User: The target is a pyridoxamine 5'-phosphate oxidase family protein from Microbacteriaceae. Its site is a patch made mostly of loops and strands, and the starting design is a 70-residue helical minibinder.

Target: MGHNDAHAEFTKGVTMPTTELTEEHSMQLVADALVGRIVTAVGSVASIHPVSHTVVDGSIYFRTIPGDKLAALTVNAAVLFEADEIGEGSAWSVIVHGRARRLDDEPDELARISPQLRDPFIRGRRDAVVEVIPESISGRRFEPAEEDDDEVVIEPTD

Starting binder: SKTIEEQKKELFEELEEALEKMKNGDRSKKTLRKAEDTVGQLFQFFPEVMDDEHWLNLAELVEKLKREMQ

Here is the predicted structure of the unmutated complex.
């Protein structure tokens, strides 16, 4: 109820206030997030893959096992990366459309970025390393409505 | 060689050890990074942890400690 706001109301859970984020802030949130997801598509079939990523110089990197299906699906492919968090008082979501490539055969570049990547899953073993090069970045922040509605007055609590 | 269950268990033990060090006063970026990396490895290679309340609680603690150390 509430009005007006953002339509609020009337119904709780009507719309949550949202803010569009800049690309810079969106990627900062991605860089700070512990985990993310890669979406790949083959024909009309999409698959979602959890990844432990890092951000280096505006690109998203993750390690995977060389024989893994994800490693094969990210060879010069359009992909979507998504990360989100639900925290105290707010939530955010960032979607990155990008192109994935493998760095397995790029030893100089791999050596340059490896210190900034997450640890490999199996120590001492060469991983497949995937770079996602962003082509578009969109982020939004959602703030929960105030729930203190007891009463009395008709003033929205925000 | 190690089974899948043994690998998962070892990752949880590594995560819990890193968090215990931080609880006991370890404020090094190295220990935080170990916790972050281990949370991520569990998520990526054992994605059923997304429905595991224990992993969810440990991941939340890592996020809180990360914010406190910034």
């Amino acid at each position: 109820m509430g009005h007006n706001d953002a339509h609020a109301e009337f119904t709780k859970g009507v719309t949550m206030p949202t803010t569009e984020l800049t690309e810079e802030h969106s990627m900062q949130l991605v860089a700070d997030a512990l985990v993310g997801r890669i979406v790949t598509a083959v024909g009309s079939v999409a698959s979602i893959h959890p990844v432990s990523h890092t951000v280096v110089d505006g690109s998203i990197y993750f390690r995977t096992i060389p024989g893994d299906k994800l490693a094969a699906l990210t060879v010069n492919a359009a992909v979507l990366f998504e990360a989100d968090e639900i925290g105290e008082g707010s939530a955010w979501s960032v979607i990155v459309h990008g192109r994935a490539r493998r760095l397995d055969d790029e030893p100089d570049e791999l050596a340059r970025i490896s210190p900034q990547l997450r640890d490999p899953f199996i120590r001492g073993r060469r991983d497949a390393v995937v770079e996602v090069i962003p082509e578009s970045i969109s982020g939004r922040r959602f703030e929960p409505a105030e729930e203190d509605d007891d009463e009395v007055v008709i003033e929205p609590t925000d | 060689s190690k089974t899948i269950e043994e690998q998962k268990k070892e990752l949880f033990e590594e995560l819990e050890e890193a968090l215990e060090k931080m609880k006991n006063g370890d404020r090094s970026k190295k220990t935080l990074r170990k916790a972050e990396d281990t949370v991520g490895q569990l998520f990526q290679f054992f994605p059923e942890v997304m429905d595991d309340e224990h992993w969810l609680n440990l991941a939340e603690l890592v996020e809180k400690l990360k914010r406190e150390m910034q």

How do they meet?

Model: None of these binders has been made or assayed, so all structures and binding effects are predictions. The binder's second helix lies across the target's Leu34, Val35, Pro50 and Val51 and reaches its loop from Leu117 to Phe121. The first helix also touches target Phe121, and the fourth meets target Asp32 and Leu34. Each candidate is built from the best design so far, the incumbent, and compared with it.

User: What does Phe43Arg do in the second helix?

Model: It makes binding far less likely, by the model. The binder's Phe43 rests against target Val35, Arg37 and Pro50, and with arginine no reliable complex emerges. A positive charge probably sits poorly on a largely nonpolar patch beside another arginine.

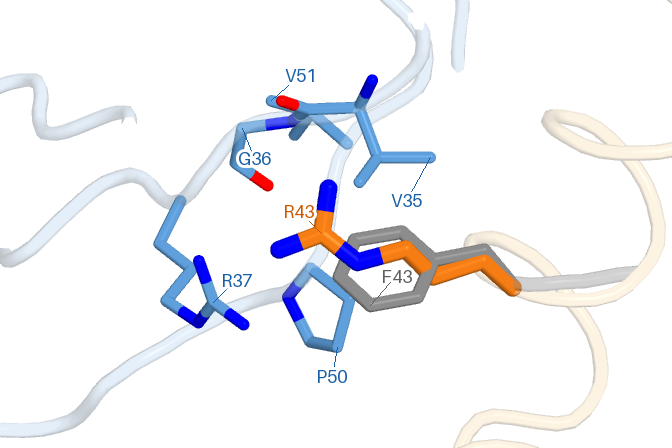
Phe43Arg is overlaid on the incumbent's pose, with the old side chain gray, the new one orange, and target residues including Val35, Arg37 and Pro50 blue. Only one of the repeated predictions is pictured each time, with dashes for its possible hydrogen bonds; only those that persist from model to model count as bonds in the text.

User: And Gly40Thr, a turn earlier?

Model: By the model, this candidate is much less likely to bind. The binder's Gly40 just grazes target Leu34, Val35 and Ser52, and the threonine version cannot be placed with confidence. The helix may pass too close to the target to fit a branched side chain.

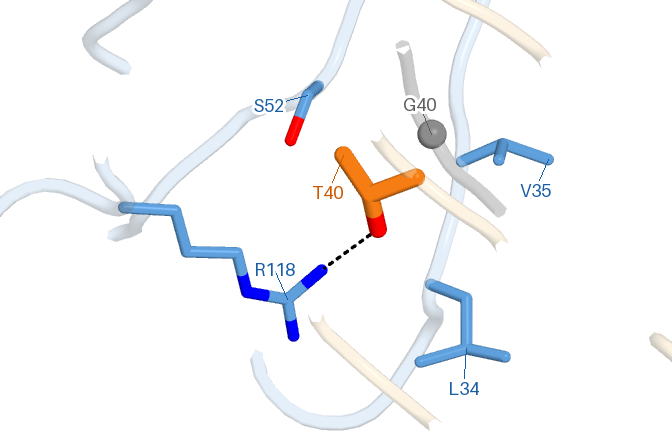
Gly40Thr is shown with target Leu34, Val35, Ser52 and Arg118.

User: What about Phe43Asp + Lys66Asp?

Model: Predicted binding becomes far less likely, with no dependable pose. The pair removes both the ring and a fourth-helix lysine that hydrogen-bonds to the backbone of target Asp32. Burying one carboxylate and setting another near that aspartate could each be costly, but their effects cannot be separated.

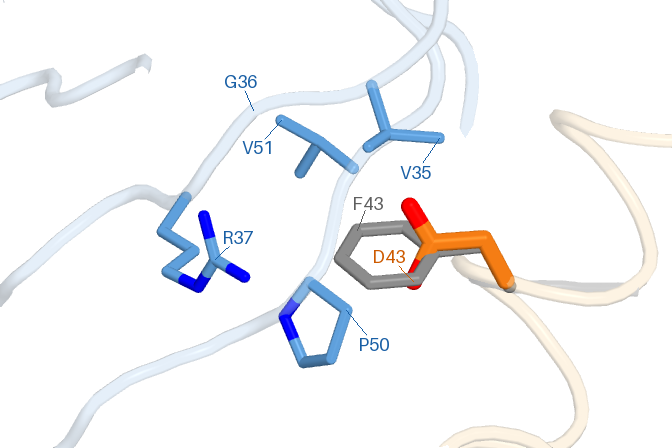
Phe43Asp is overlaid on the incumbent's pose near target Val35, Arg37 and Pro50.

User: How does Glu36Lys fare, in the second helix?

Model: It is about as likely to bind, by the model, so the starting design stays. Lysine keeps the glutamate's contact with target Leu34 and adds a hydrogen bond to the backbone of target Ala31. Meanwhile, binder Asp37 loses its bond to the backbone of target Asp119, so gain and loss may cancel.

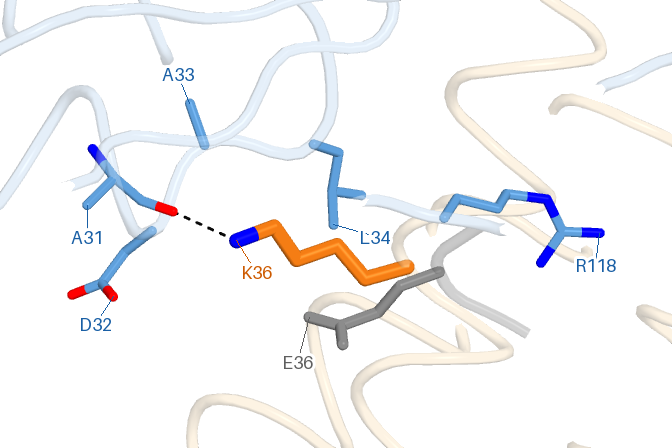
Glu36Lys appears with target Ala31, Asp32, Leu34 and Arg118.

User: What happens with Phe43Ser?

Model: The model rates it much less likely to bind. The ring's packing against target Val35, Arg37 and Pro50 gives way to an uncertain placement. Serine is neutral, so the trouble here may extend beyond charge to polar groups that give up water without finding a partner.

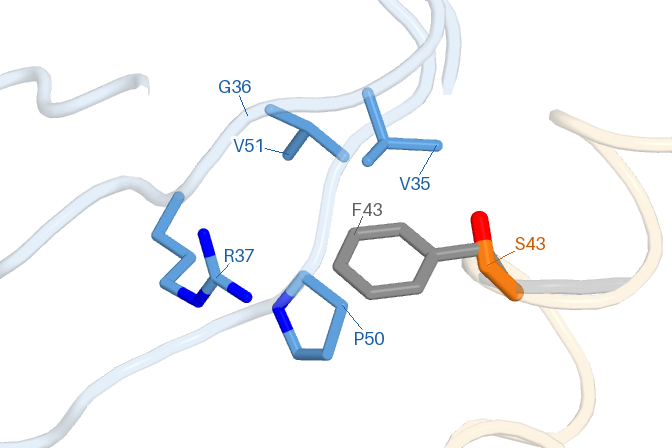
Phe43Ser is laid onto the incumbent's pose beside target Val35, Arg37 and Pro50.

User: And Gly40Tyr?

Model: Binding is far less likely in the prediction. Where glycine lies close to target Leu34, Val35 and Ser52, tyrosine yields no convincing complex. Together with threonine, this suggests a shortage of room: a residue with few contacts can matter for being small.

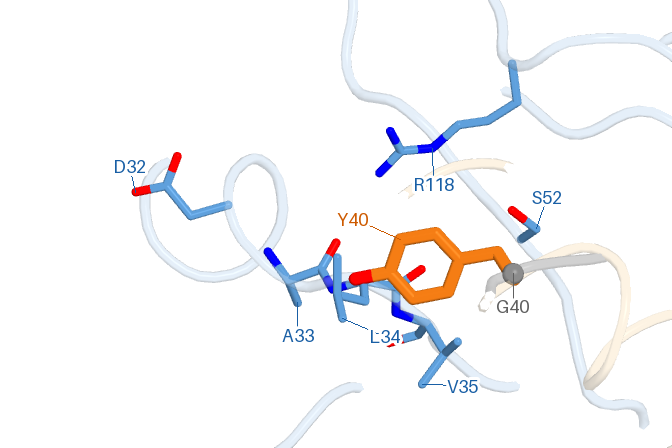
Gly40Tyr is overlaid on the incumbent's pose among target Leu34, Val35 and Ser52.

User: What does Phe45Tyr do, at the end of the second helix?

Model: This candidate is more likely to bind, by the model, and becomes the incumbent. The ring still lies against target Ile65 and Phe121, and the residue now hydrogen-bonds to the backbone of target Arg63. Adding a hydroxyl while preserving the aromatic packing plausibly explains the gain, although binder Phe43 loses touch with target Arg37.

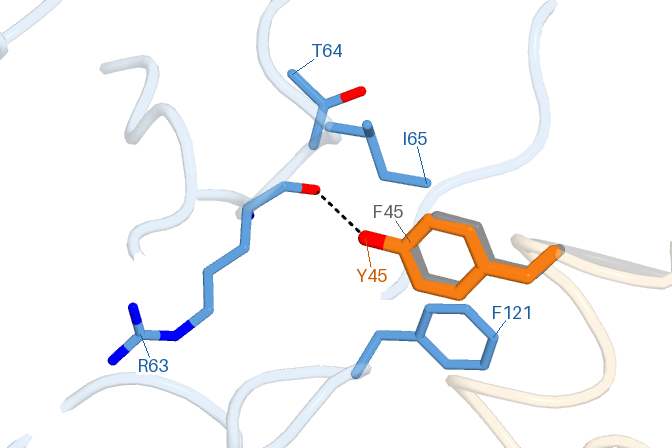
Phe45Tyr is shown with target Arg63, Thr64, Ile65 and Phe121.

User: How about Gln44Tyr + Tyr45Phe?

Model: The pair is predicted to be far less likely to bind, so Tyr45 stays. Binder Gln44 normally touches target Pro50 and Val51 and hydrogen-bonds to the backbones of target Ser52 and Arg63; this candidate has no trustworthy pose. Restoring Phe45 undoes the previous gain, and a bulky ring at 44 probably cannot reproduce the amide's bonds, though that swap is not seen alone.

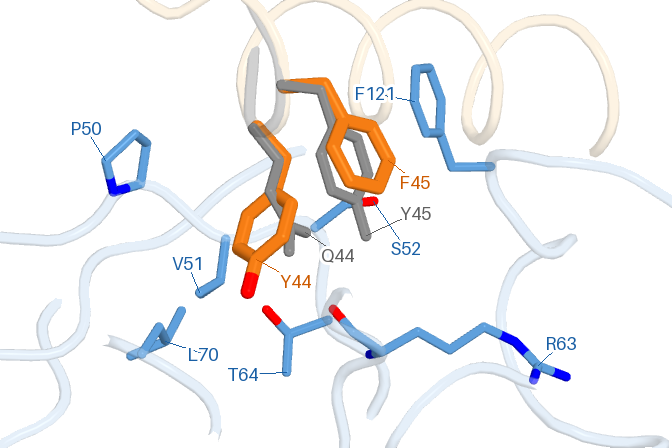
Gln44Tyr + Tyr45Phe is laid onto the incumbent's pose near target Pro50, Ser52, Arg63 and Phe121.

User: What comes of Phe43Gly?

Model: The modelled likelihood of binding hardly changes, and the incumbent keeps Phe43. The ring covers target Val35, Pro50 and Val51, whereas glycine only brushes Pro50. However, binder Val39 now meets target Leu34 and binder Met50 meets target Pro50, which may compensate. The ring thus looks dispensable, and the earlier losses here probably reflect the polar groups brought in.

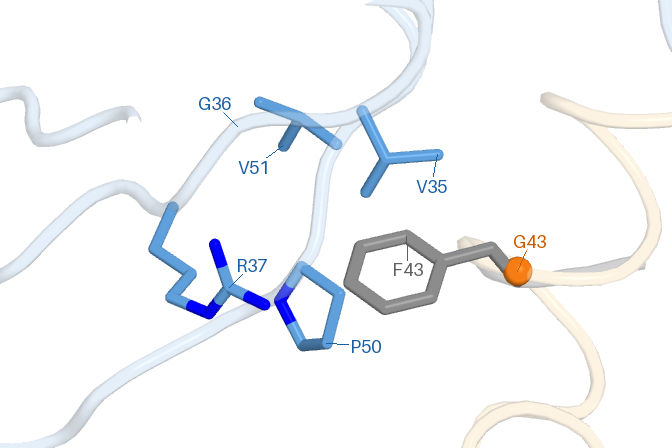
Phe43Gly appears beside target Val35, Pro50 and Val51.

User: And Val62Leu, in the fourth helix?

Model: By the model, it is much less likely to bind. Valine sits against target Leu34, while leucine leaves the binder without a well-defined placement. Both are hydrophobic, so shape is the likelier cause: the longer side chain may crowd a snug contact.

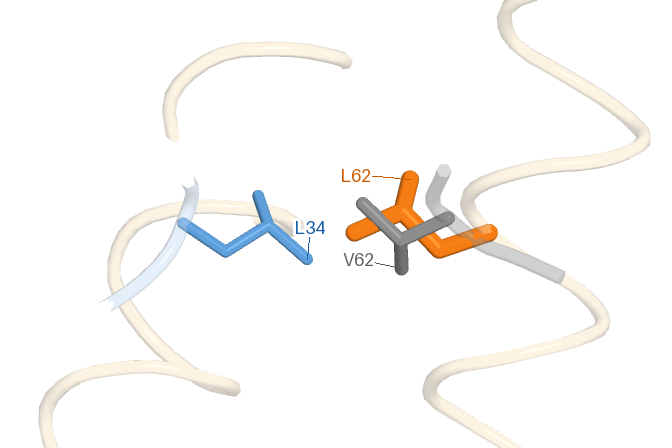
Val62Leu is overlaid on the incumbent's pose next to target Leu34.

User: What about Gln41Ser, in the second helix?

Model: Binding is predicted to be about equally likely, and the incumbent stands. Glutamine hydrogen-bonds to the backbones of target Asp119 and Pro120, while the shorter serine scarcely reaches target Ser52 and Asp119. Binder Gln7 gains a contact with target Phe121, but the contacts do not fully explain why losing those bonds costs so little.

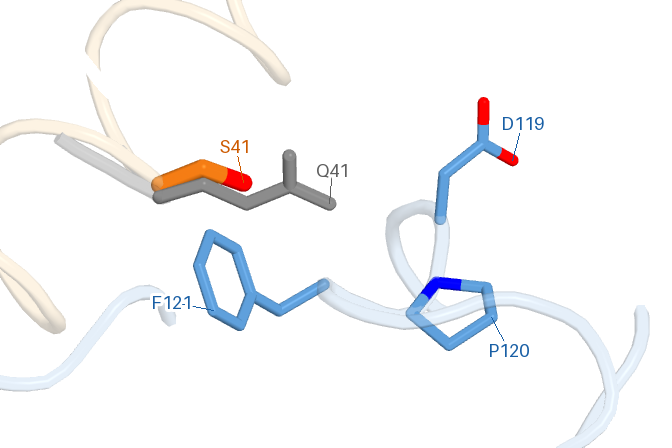
Gln41Ser is shown with target Asp119, Pro120 and Phe121.

User: How does Arg33Lys + Glu63Lys do?

Model: It is far more likely to bind, by the model, and both swaps join Tyr45 in the incumbent. In the second helix, Arg33 has no stable target contact in the preceding incumbent, whereas Lys33 hydrogen-bonds to the backbone of target Leu117 and forms a salt bridge with target Asp119. In the fourth helix, Glu63 sits near the like-charged target Glu85; Lys63 pairs with it and keeps the contact with target Leu34.

Elsewhere, binder Lys34 no longer lies near the like-charged target Arg123, and binder Arg67 gives up its own bridge to target Glu85. Better charge matching is a reasonable explanation, but neither swap can take the credit alone.

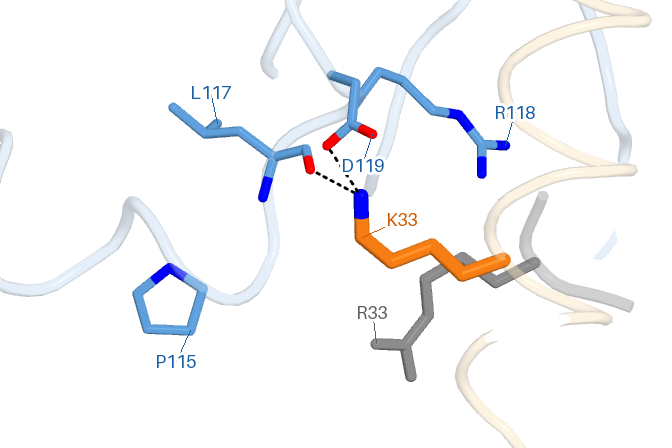
Arg33Lys appears with target Pro115, Leu117, Arg118 and Asp119.

User: What does Phe43His do?

Model: The model makes this candidate far less likely to bind. Histidine touches target Val35 and Pro50 just as phenylalanine does. Binder Trp55 gains a contact with target Val35, while target Arg123 gains a salt bridge to binder Glu14 and a like-charged neighbor in binder Lys34. These contacts do not explain the drop, though a polar ring fits the pattern at this position.

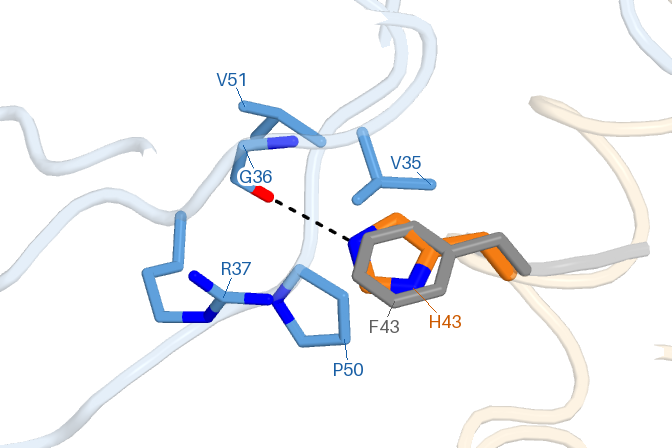
Phe43His is shown beside target Val35, Arg37 and Pro50.

User: And Gln41Arg?

Model: Its predicted chance of binding falls sharply. Glutamine's hydrogen bonds to the backbones of target Asp119 and Pro120 give way to packing against Asp119 and a bond to the backbone of target Phe121. Binder Lys33 also loses its salt bridge to Asp119, and binder Asp37 its packing there. Since serine is tolerated, the long, charged arginine probably hurts by disturbing its neighbors.

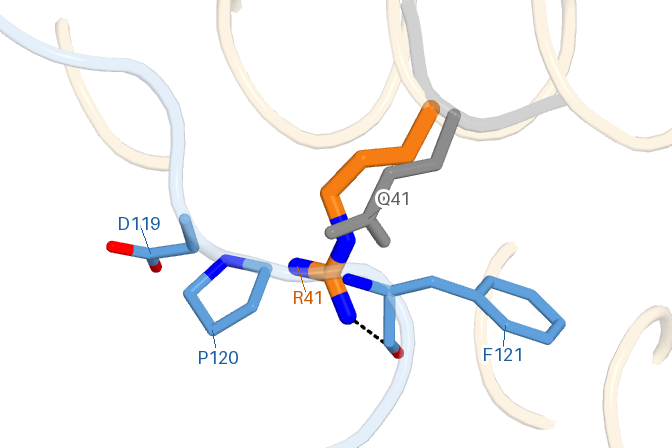
Gln41Arg appears with target Asp119, Pro120 and Phe121.

User: What about Leu11Met, in the first helix?

Model: It is roughly as likely to bind, by the model, and is not carried forward. Methionine leans on target Phe121 as leucine does, apparently trading one hydrophobic contact for its equivalent.

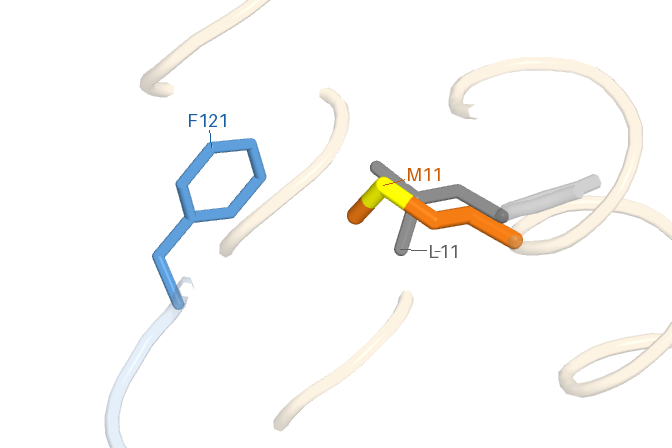
Leu11Met is shown next to target Phe121.

User: And Leu11Lys?

Model: By the model, binding is more likely, and this candidate takes over as incumbent. Lysine keeps leucine's contact with target Phe121 and adds a hydrogen bond to that residue's backbone. Its hydrocarbon stem can stand in for leucine while its amino tip reaches a carbonyl, which probably gives it the edge over methionine too.

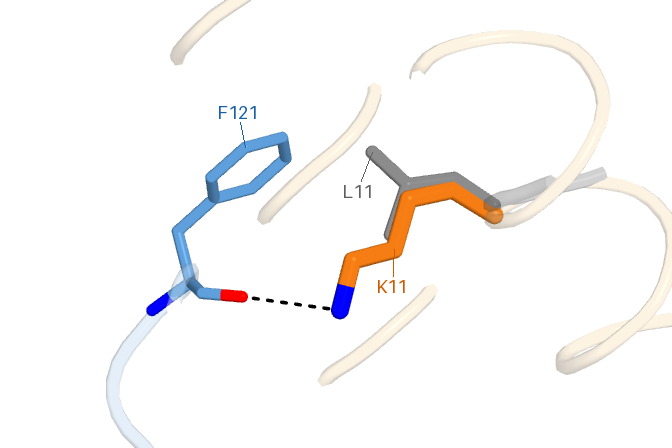
Leu11Lys is shown next to target Phe121.

User: What happens with Phe46Arg, in the loop after the second helix?

Model: This candidate comes out much less likely to bind in the model. The binder's Phe46 nestles against target Phe121, which arginine only skims. A flexible, charged side chain seems a poor substitute in the cluster around that ring.

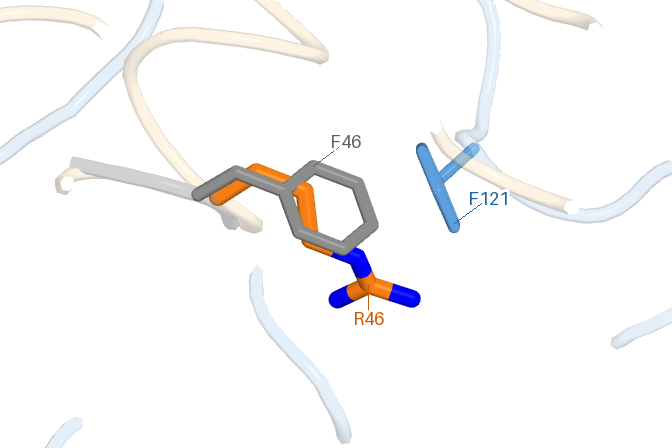
Phe46Arg appears beside target Phe121.

User: Which design ranks highest overall?

Model: The one carrying Leu11Lys + Arg33Lys + Phe45Tyr + Glu63Lys. By the model, it is far more likely to bind than the start, and its interface is predicted with confidence.

Final binder: SKTIEEQKKEKFEELEEALEKMKNGDRSKKTLKKAEDTVGQLFQYFPEVMDDEHWLNLAELVKKLKREMQ

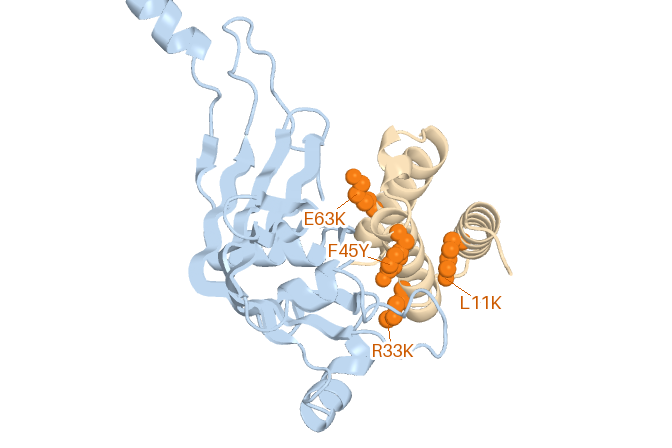
The whole final complex shows the target in pale blue and the binder in pale orange, with side chains that differ from the start as orange spheres.

User: So what does this target want from a binder?

Model: The predictions favor a second helix lying close to the site, with glycine at 40 and Gln44 bonding to the target's backbone. Around target Phe121, they favor the binder's aromatic Tyr45 and Phe46, plus Lys11, which both packs and hydrogen-bonds. They also favor lysines at 33 and 63 as a pair, near the target's acidic Asp119 and Glu85. Neither Lys63's salt bridge nor Tyr45's hydrogen bond persists in the final model, so those explanations remain tentative. Binder Val62 fits against target Leu34, and binder Asp37, never varied, pairs with target Arg118.

There is some predicted latitude in the binder: 43 takes phenylalanine or glycine, 36 glutamate or lysine, and 41 glutamine or serine. The predictions disfavor polar or charged side chains at 43, added bulk at 40 or 62, and arginine at 41 or 46.